Side-chain changes in a nanobody against a CID domain-containing protein

The target is a CID domain-containing protein from Mesangiospermae.

Target sequence: MNSSFNGQILVDKLVKLNNTQQSIETLSHWCIFHRNKAKQVVETWQRQFHCAPRDQRICFLYLANDILQNSRRKGLEFINEFWKVLPGALNDVFNNGGEFGRNTVIRLVSRIYLFLSFFGMFVIRPLIKFL

Starting nanobody, numbered sequentially along the chain: EVQLLESGGGEVQPGGSLRLSCAASGFTFSISAMSWYRQAPGKQREWVSTIFPGGFTLYAESVKGRFTISRDNAKNTLYLQMSSLRAEDTAVYYCAKQEISSPESRDYEGDYWYWGQGTLVTVKP

In silico complex, binder last:
Amino acid sequence: MNSSFNGQILVDKLVKLNNTQQSIETLSHWCIFHRNKAKQVVETWQRQFHCAPRDQRICFLYLANDILQNSRRKGLEFINEFWKVLPGALNDVFNNGGEFGRNTVIRLVSRIYLFLSFFGMFVIRPLIKFL
Amino acid sequence: EVQLLESGGGEVQPGGSLRLSCAASGFTFSISAMSWYRQAPGKQREWVSTIFPGGFTLYAESVKGRFTISRDNAKNTLYLQMSSLRAEDTAVYYCAKQEISSPESRDYEGDYWYWGQGTLVTVKP
Repeated sequence: MNSSFNGQILVDKLVKLNNTQQSIETLSHWCIFHRNKAKQVVETWQRQFHCAPRDQRICFLYLANDILQNSRRKGLEFINEFWKVLPGALNDVFNNGGEFGRNTVIRLVSRIYLFLSFFGMFVIRPLIKFL
Repeated sequence: EVQLLESGGGEVQPGGSLRLSCAASGFTFSISAMSWYRQAPGKQREWVSTIFPGGFTLYAESVKGRFTISRDNAKNTLYLQMSSLRAEDTAVYYCAKQEISSPESRDYEGDYWYWGQGTLVTVKP
């Protein structure tokens, strides 16, 4: 089912994103279902990140991490796209999100690094070129 | 068990330098992000710097250009080179690491921090 992706649907879902486990997991699953449109998903994520209120931007980072962690076994589409935009978003929250934002970014970067190092060694050989 | 042991603190004149060390054991040091925090008397503990496994470093604005975080993975040791020290740098300095339960943990789950006992740095007025 690849004909029904609509970027405005993703925008509407992102506006409602919050930091509850259900909110993040539900949207993450939806995004991963549309992984053949990963470029459009991630570009929409990036645009909405910059429109989002300061306190919601951390939720966008949680969403990006959940997508990366749970899509890796299905392909590299999201890794290839998030590599382009995630460093800038992490930097924004680190510098402008106060102590909470800084600590959250340190935690997320540690998890992303551990994930790439660990699974790049055992499961996903092409991933090493993105490190 | 995780152990973090700081050393290298002491008294120093304004403008002086000190190098702090943190000996680490009980975990795989080479793949862990490591941090320095400090706590001045009567204040909350504040973040100073973090170094990630790949060598990427982050600094609090108040210490940029004066402090350098580094690591020696062969010795399981974290360092903080402090220069151009000021009276406001007087604090107990702590080596810290965050417990991460797994790479697949949800980001919104609580994490636990490990702290050393601290080493006192006093910059004379």

Every structure and binding outcome here is a computed prediction, not a measurement.

Round 1 mutates Pro103 to Glu in the binder's CDR3. The proline rests against target Phe115, and its backbone hydrogen-bonds to target Gln69. The variant's interaction is predicted to keep the strength of the starting nanobody, which remains the working design. Glu103 finds no lasting partner and binder Ile100 leaves target Ser110, but binder Gln98 gains hydrogen bonds to the target backbone at Asn103 and Arg107, which may offset the losses.

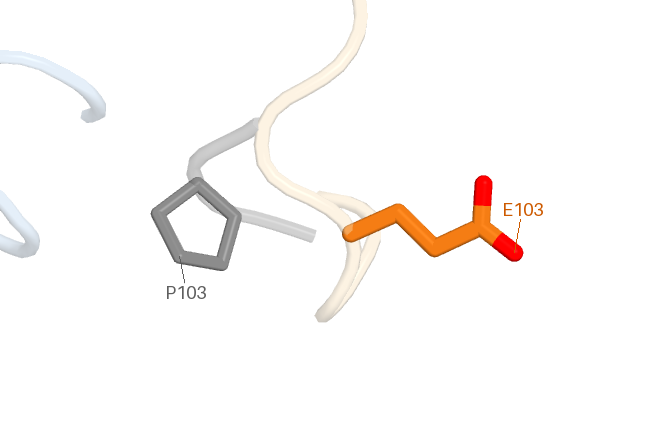
Pro103 to Glu, with the old binder laid onto the new pose, the old side chain gray and the new one orange; target residues, blue in other close-ups, are too distant to be drawn. Throughout, dashed lines are the polar contacts of just the one model drawn; a bond that most other predictions lack is treated as absent in the text.

Round 2 changes Pro53 to Thr in CDR2, where the proline lies against target Tyr113. The prediction classes this mutant as affinity-neutral, and it is set aside. Threonine keeps the Tyr113 contact, so the proline ring seems unnecessary for it.

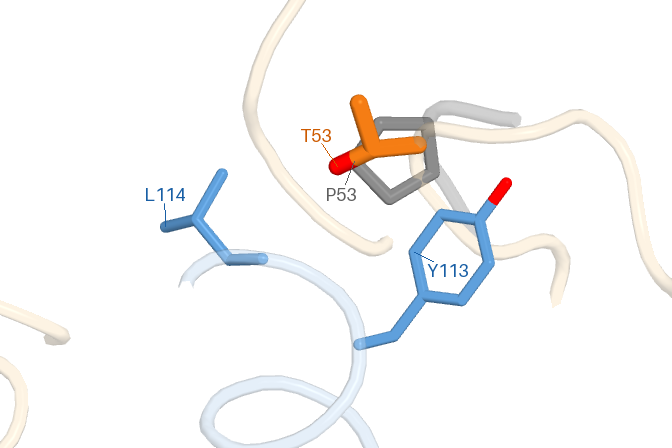
Pro53 to Thr near target Tyr113 and Leu114, with the old binder laid onto the new pose.

Round 3 alters the binder by Glu104 to Arg, reversing a CDR3 charge that pairs with target Arg73. Its modelled grip stays as it was, and Glu104 is retained. The arginine makes no steady contact, which suggests that the lost salt bridge contributes little, as is common for ion pairs exposed to water.

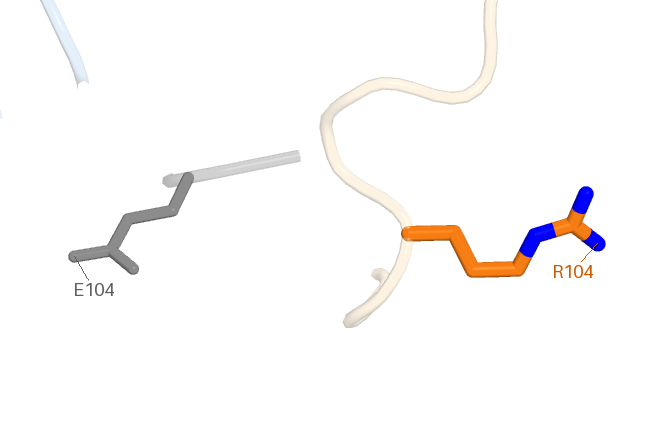
Glu104 to Arg, with the old binder laid onto the new pose and no target residue near enough to draw.

Round 4 tries Pro53 to Tyr at the CDR2 position touching target Tyr113. Carrying it, the binder forms a predicted interaction that matches that of the working design, so proline stays. The new ring also meets Tyr113, as does binder Phe52, while binder Phe56 reaches target Leu131 and binder Tyr108 hydrogen-bonds to target Asp66. Why these additions bring no gain is unclear.

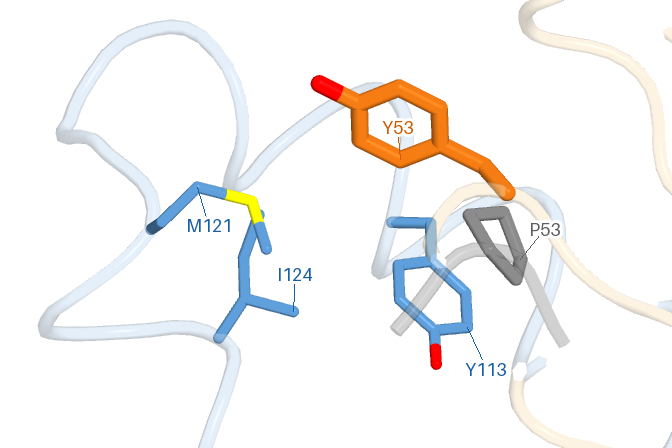
Pro53 to Tyr with target Tyr113, Met121 and Ile124.

Round 5 mutates Ala33 to Thr in CDR1, where alanine only grazes target Ser110. The computed interaction gains strength, and this variant becomes the working design. Thr33 hydrogen-bonds to Ser110. The likely reason for the gain is that a slightly longer side chain brings a hydroxyl within reach of a polar partner that a methyl group cannot satisfy.

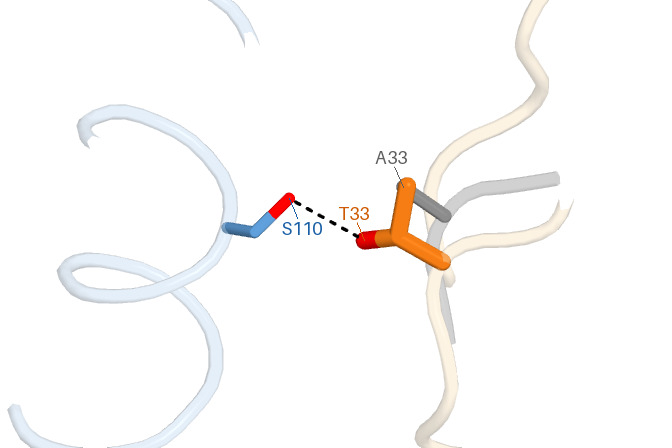
Ala33 to Thr beside target Ser110.

Round 6 repeats Pro103 to Glu with Thr33 in place. The proline now touches target Gln69 and Phe115, with a backbone hydrogen bond to target Asn65. The mutant is predicted to be affinity-neutral and is not kept. Glu103 merely brushes target Gln21 and Arg111, and binder Ser102 loses its backbone hydrogen bond to that arginine. A new hydrogen bond from binder Gln98 to target Ser110 may compensate.

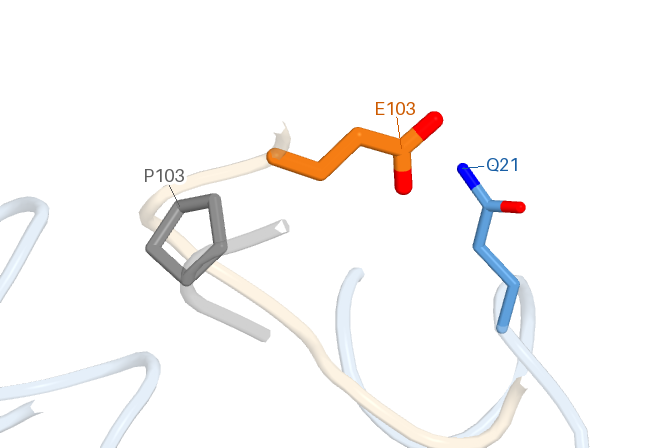
Pro103 to Glu near target Gln21, with the old binder laid onto the new pose.

Round 7 changes Glu109 to Tyr in CDR3, replacing a residue in marginal contact with target Tyr62. The binder's expected grip is unchanged, and so is the working design. Tyr109 lies against target Asn19 and hydrogen-bonds to its backbone. That residue belongs to a loop, where a new bond may do little more than replace one to water.

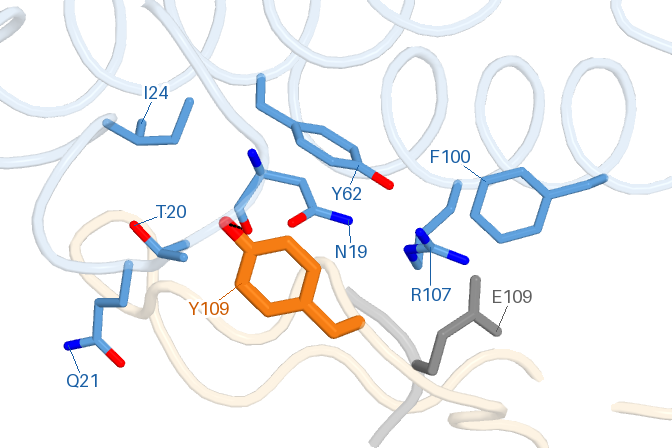
Glu109 to Tyr among target residues including Asn19, Thr20, Gln21 and Tyr62.

Round 8 mutates Phe56 to Glu in CDR2, where the ring leans on target Ile128. With this mutation, the binder's predicted interaction is far weaker than that of the working design, and the variant is dropped. No reliable pose emerges, so its contacts cannot be read. One plausible cause is the cost of stripping water from a carboxylate beside a hydrophobic surface.

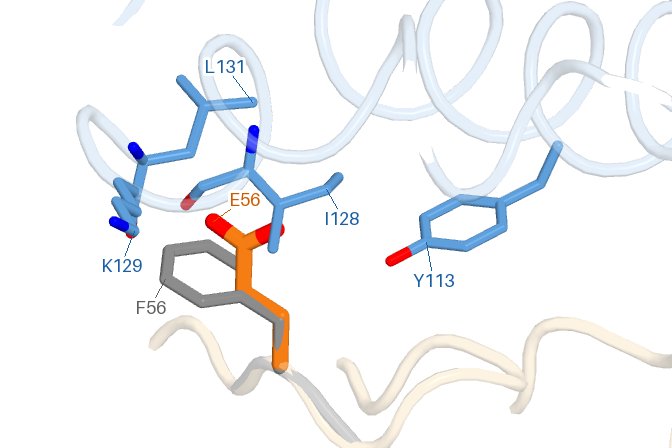
Phe56 to Glu, laid onto the earlier design's pose, with target Tyr113, Ile128, Lys129 and Leu131.

Round 9 replaces the same ring on target Ile128 through Phe56 to Ser. The modelled interaction gains strength over the working design, and Ser56 is carried forward with Thr33. Serine still touches Ile128, binder Phe52 now reaches it too, and binder Ile100 gains contact with target Leu114. A small, neutral residue may let its neighbours settle against the target without the penalty of glutamate's charge.

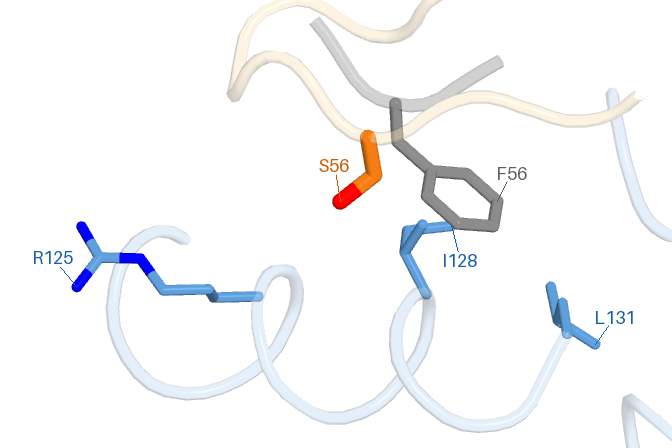
Phe56 to Ser with target Arg125, Ile128 and Leu131.

Round 10 changes Thr50 to Trp in CDR2, where threonine sits against target Ile106. The prediction classes this mutant as strongly affinity-reducing, and Thr50 stays. The variant cannot be placed on the target with confidence. Binder Trp47 and Phe52 already gather around Ile106, so there is probably no room for another large ring.

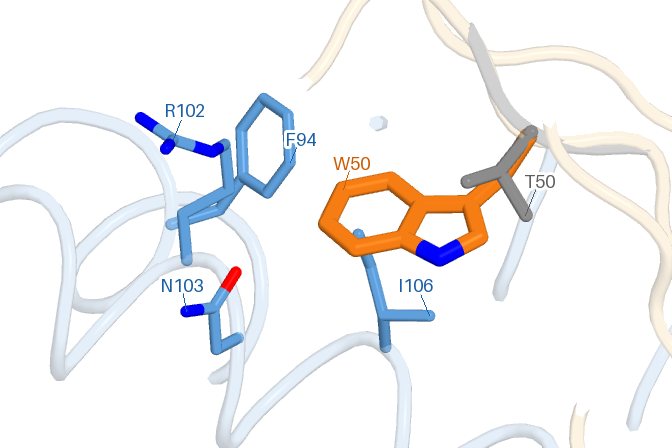
Thr50 to Trp, laid onto the earlier design's pose, with target Phe94, Arg102, Asn103 and Ile106.

Round 11 alters CDR3 by Glu104 to Gly; by now the glutamate only skims target Asn65. The binder's computed grip holds steady, and the mutation is not adopted. Glycine makes only glancing contact with target Asn65 and Arg111. In CDR2, Phe52 trades target Ile128 for Ile124, Ser56 also meets Ile124, and the Gly54 backbone bonds to target Tyr113. As in round 3, the side chain at binder position 104 appears dispensable.

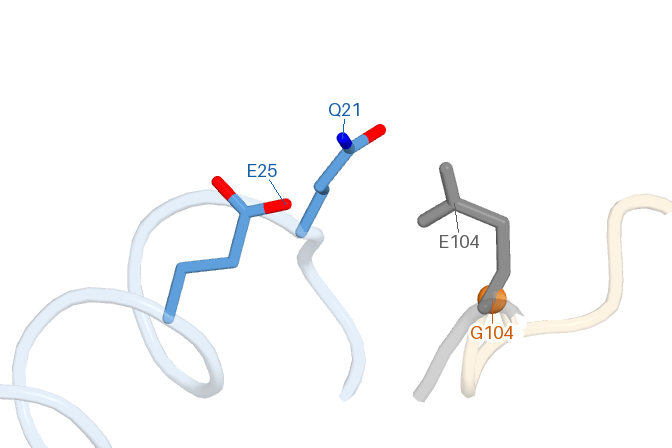
Glu104 to Gly with target Gln21 and Glu25.

Round 12 mutates Tyr108 to Phe, removing the hydroxyl from a CDR3 residue that lightly touches target Asn19 and Gln21. The resulting interaction is predicted to match that of the working design, which keeps its tyrosine. Phe108 rests on target Tyr62, and its backbone hydrogen-bonds to target Arg107. The hydroxyl therefore seems to matter little.

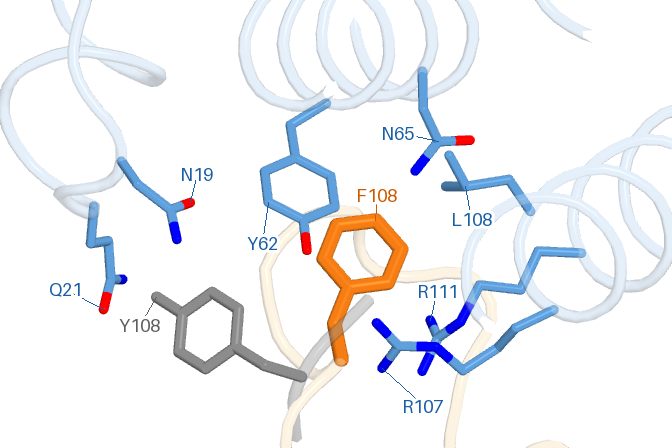
Tyr108 to Phe among target residues including Asn19, Gln21, Tyr62 and Arg107.

Round 13 changes Phe52 to Leu in CDR2, where the ring spans target Ile106, Val109 and Ile128. The predicted interaction loses strength against the working design, so Phe52 stays. Leucine keeps Val109 and picks up target Ile124 but gives up the other two, and binder Ile100 comes away from target Leu114. Hydrophobicity alone is apparently not enough, and this patch may need the breadth of a flat ring.

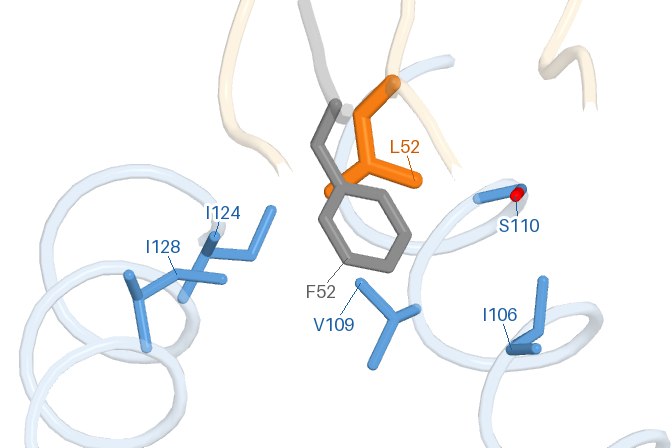
Phe52 to Leu with target Ile106, Val109, Ser110, Ile124 and Ile128.

Round 14 mutates Gln98 to Leu in CDR3, where glutamine lies against target Arg107. This mutant is computed to be affinity-enhancing, and Leu98 joins Thr33 and Ser56 in the working design. Leucine touches the same arginine, so the contacts alone do not explain the gain. Arginine has a hydrocarbon stem beneath its charged tip, however, and leucine may cover it without the cost of burying a polar amide.

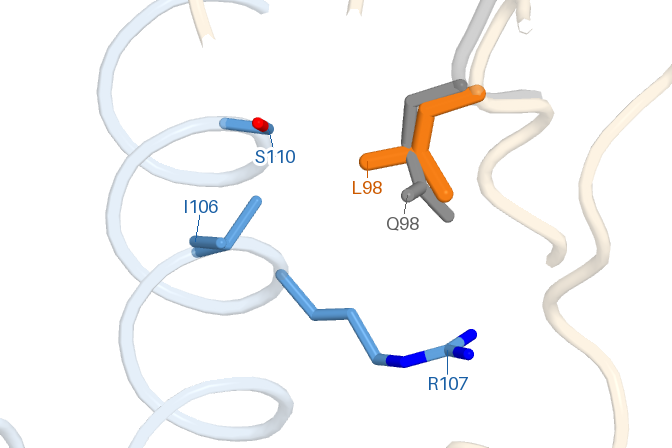
Gln98 to Leu with target Ile106, Arg107 and Ser110.

Round 15 alters the binder by Ile100 to Trp, at a CDR3 position nestled among target Ser110, Arg111, Leu114 and Phe115. Its modelled grip loosens, and isoleucine is retained. Tryptophan loses Phe115 while keeping the other partners, and a new salt bridge from binder Arg106 to target Glu25 does not make up the difference. The rigid indole probably fits this helical surface less closely than a compact, branched side chain.

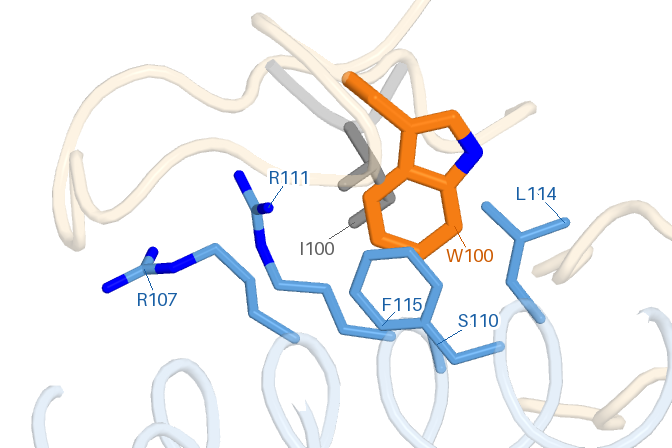
Ile100 to Trp with target Arg107, Ser110, Arg111, Leu114 and Phe115.

Round 16 changes Arg106 to Glu in CDR3, where the arginine stretches across target Thr20, Gln21, Ile24 and Tyr62. Carrying glutamate, the binder forms a weaker predicted interaction than the working design, and the mutation is discarded. Glu106 sits close to target Glu25. Repulsion between the two acids and loss of the arginine's packing likely outweigh a new hydrogen bond from binder Tyr108 to the backbone of target Tyr62.

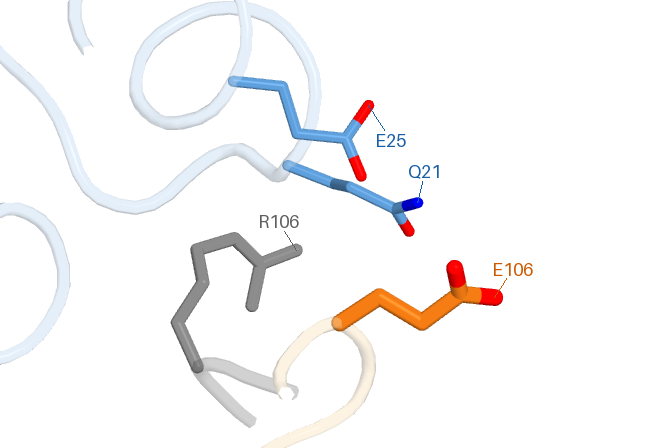
Arg106 to Glu near target Gln21 and Glu25, with the old binder laid onto the new pose.

Round 17 mutates Pro103 to Thr in CDR3, where the proline touches target Gln69 and Phe115 and bonds through its backbone to target Asn65. The interaction is expected to keep its strength, and the working design stands. Threonine holds only Phe115; elsewhere, binder Arg106 pairs with target Glu25 and binder Ser56 leaves target Ile128. Together with the glutamate variants, this suggests that binder position 103 is tolerant despite its contacts.

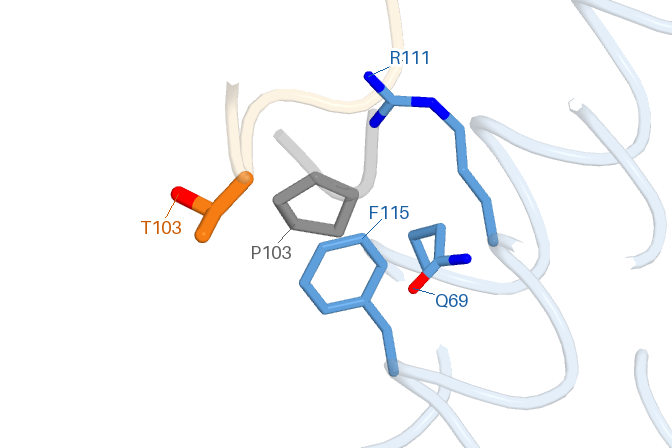
Pro103 to Thr with target Gln69, Arg111 and Phe115.

Round 18 changes Leu98 to His at the CDR3 position resting on target Arg107. The prediction classes the mutant as affinity-reducing, so leucine stays. Histidine still touches Arg107, and binder Ser56 gains a hydrogen bond to target Tyr113, so no lost contact accounts for the result. Both polar residues tried here trail leucine, which supports the inference that the site prefers a nonpolar partner.

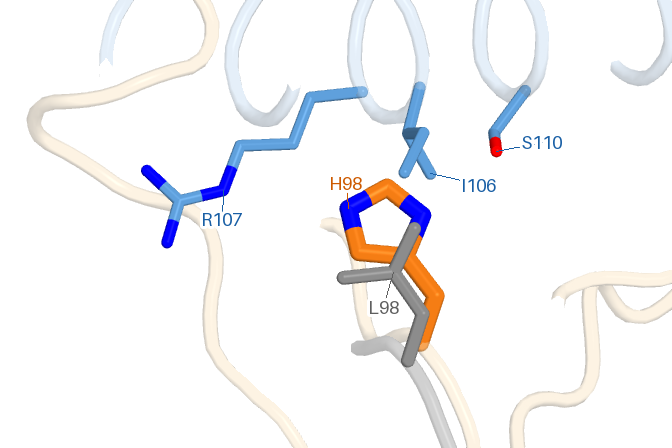
Leu98 to His with target Ile106, Arg107 and Ser110.

The best design of the series is the one from round 14, combining Ala33 to Thr, Phe56 to Ser and Gln98 to Leu. Its predicted binding is far better than that of the starting nanobody, and its interface is modelled with moderate confidence.

Final sequence: EVQLLESGGGEVQPGGSLRLSCAASGFTFSISTMSWYRQAPGKQREWVSTIFPGGSTLYAESVKGRFTISRDNAKNTLYLQMSSLRAEDTAVYYCAKLEISSPESRDYEGDYWYWGQGTLVTVKP

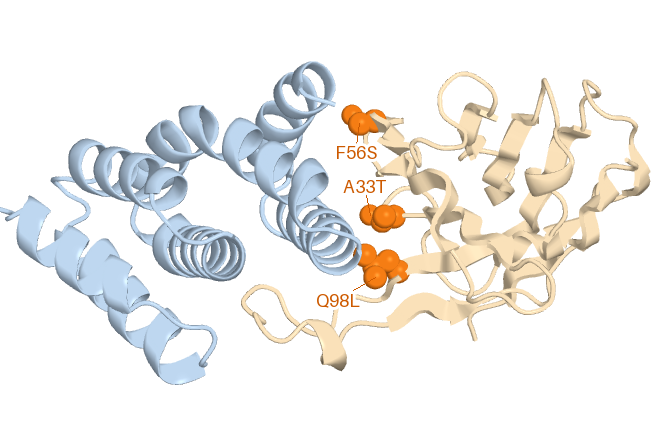
The whole final complex, with the target pale blue, the binder pale orange and the side chains that differ from the start as orange spheres.

The predictions favor a binder that covers the target's helical surface from Ile106 to Phe115 with well-fitted, mostly nonpolar side chains. That means an aromatic ring at binder position 52 over target Ile106 and Val109, leucine at 98 against target Arg107, and isoleucine at 100 reaching target Leu114 and Phe115. Around these, they favor threonine at binder position 33 to hydrogen-bond with target Ser110, a compact residue at 50, a small neutral one at 56, and arginine at 106 near target Glu25. Binder Trp47 and Leu58 cover target Phe94, and binder Asp111 forms salt bridges with target Arg107 and Arg111, although no round tests their importance.

The substitutions tried at binder positions 53, 103, 104, 108 and 109 make little predicted difference, even when they add contacts. What the predictions advise against in the binder is tryptophan's bulk at 50 or 100, a negative charge at 56 or 106, leucine in place of the ring at 52, and a polar side chain at 98.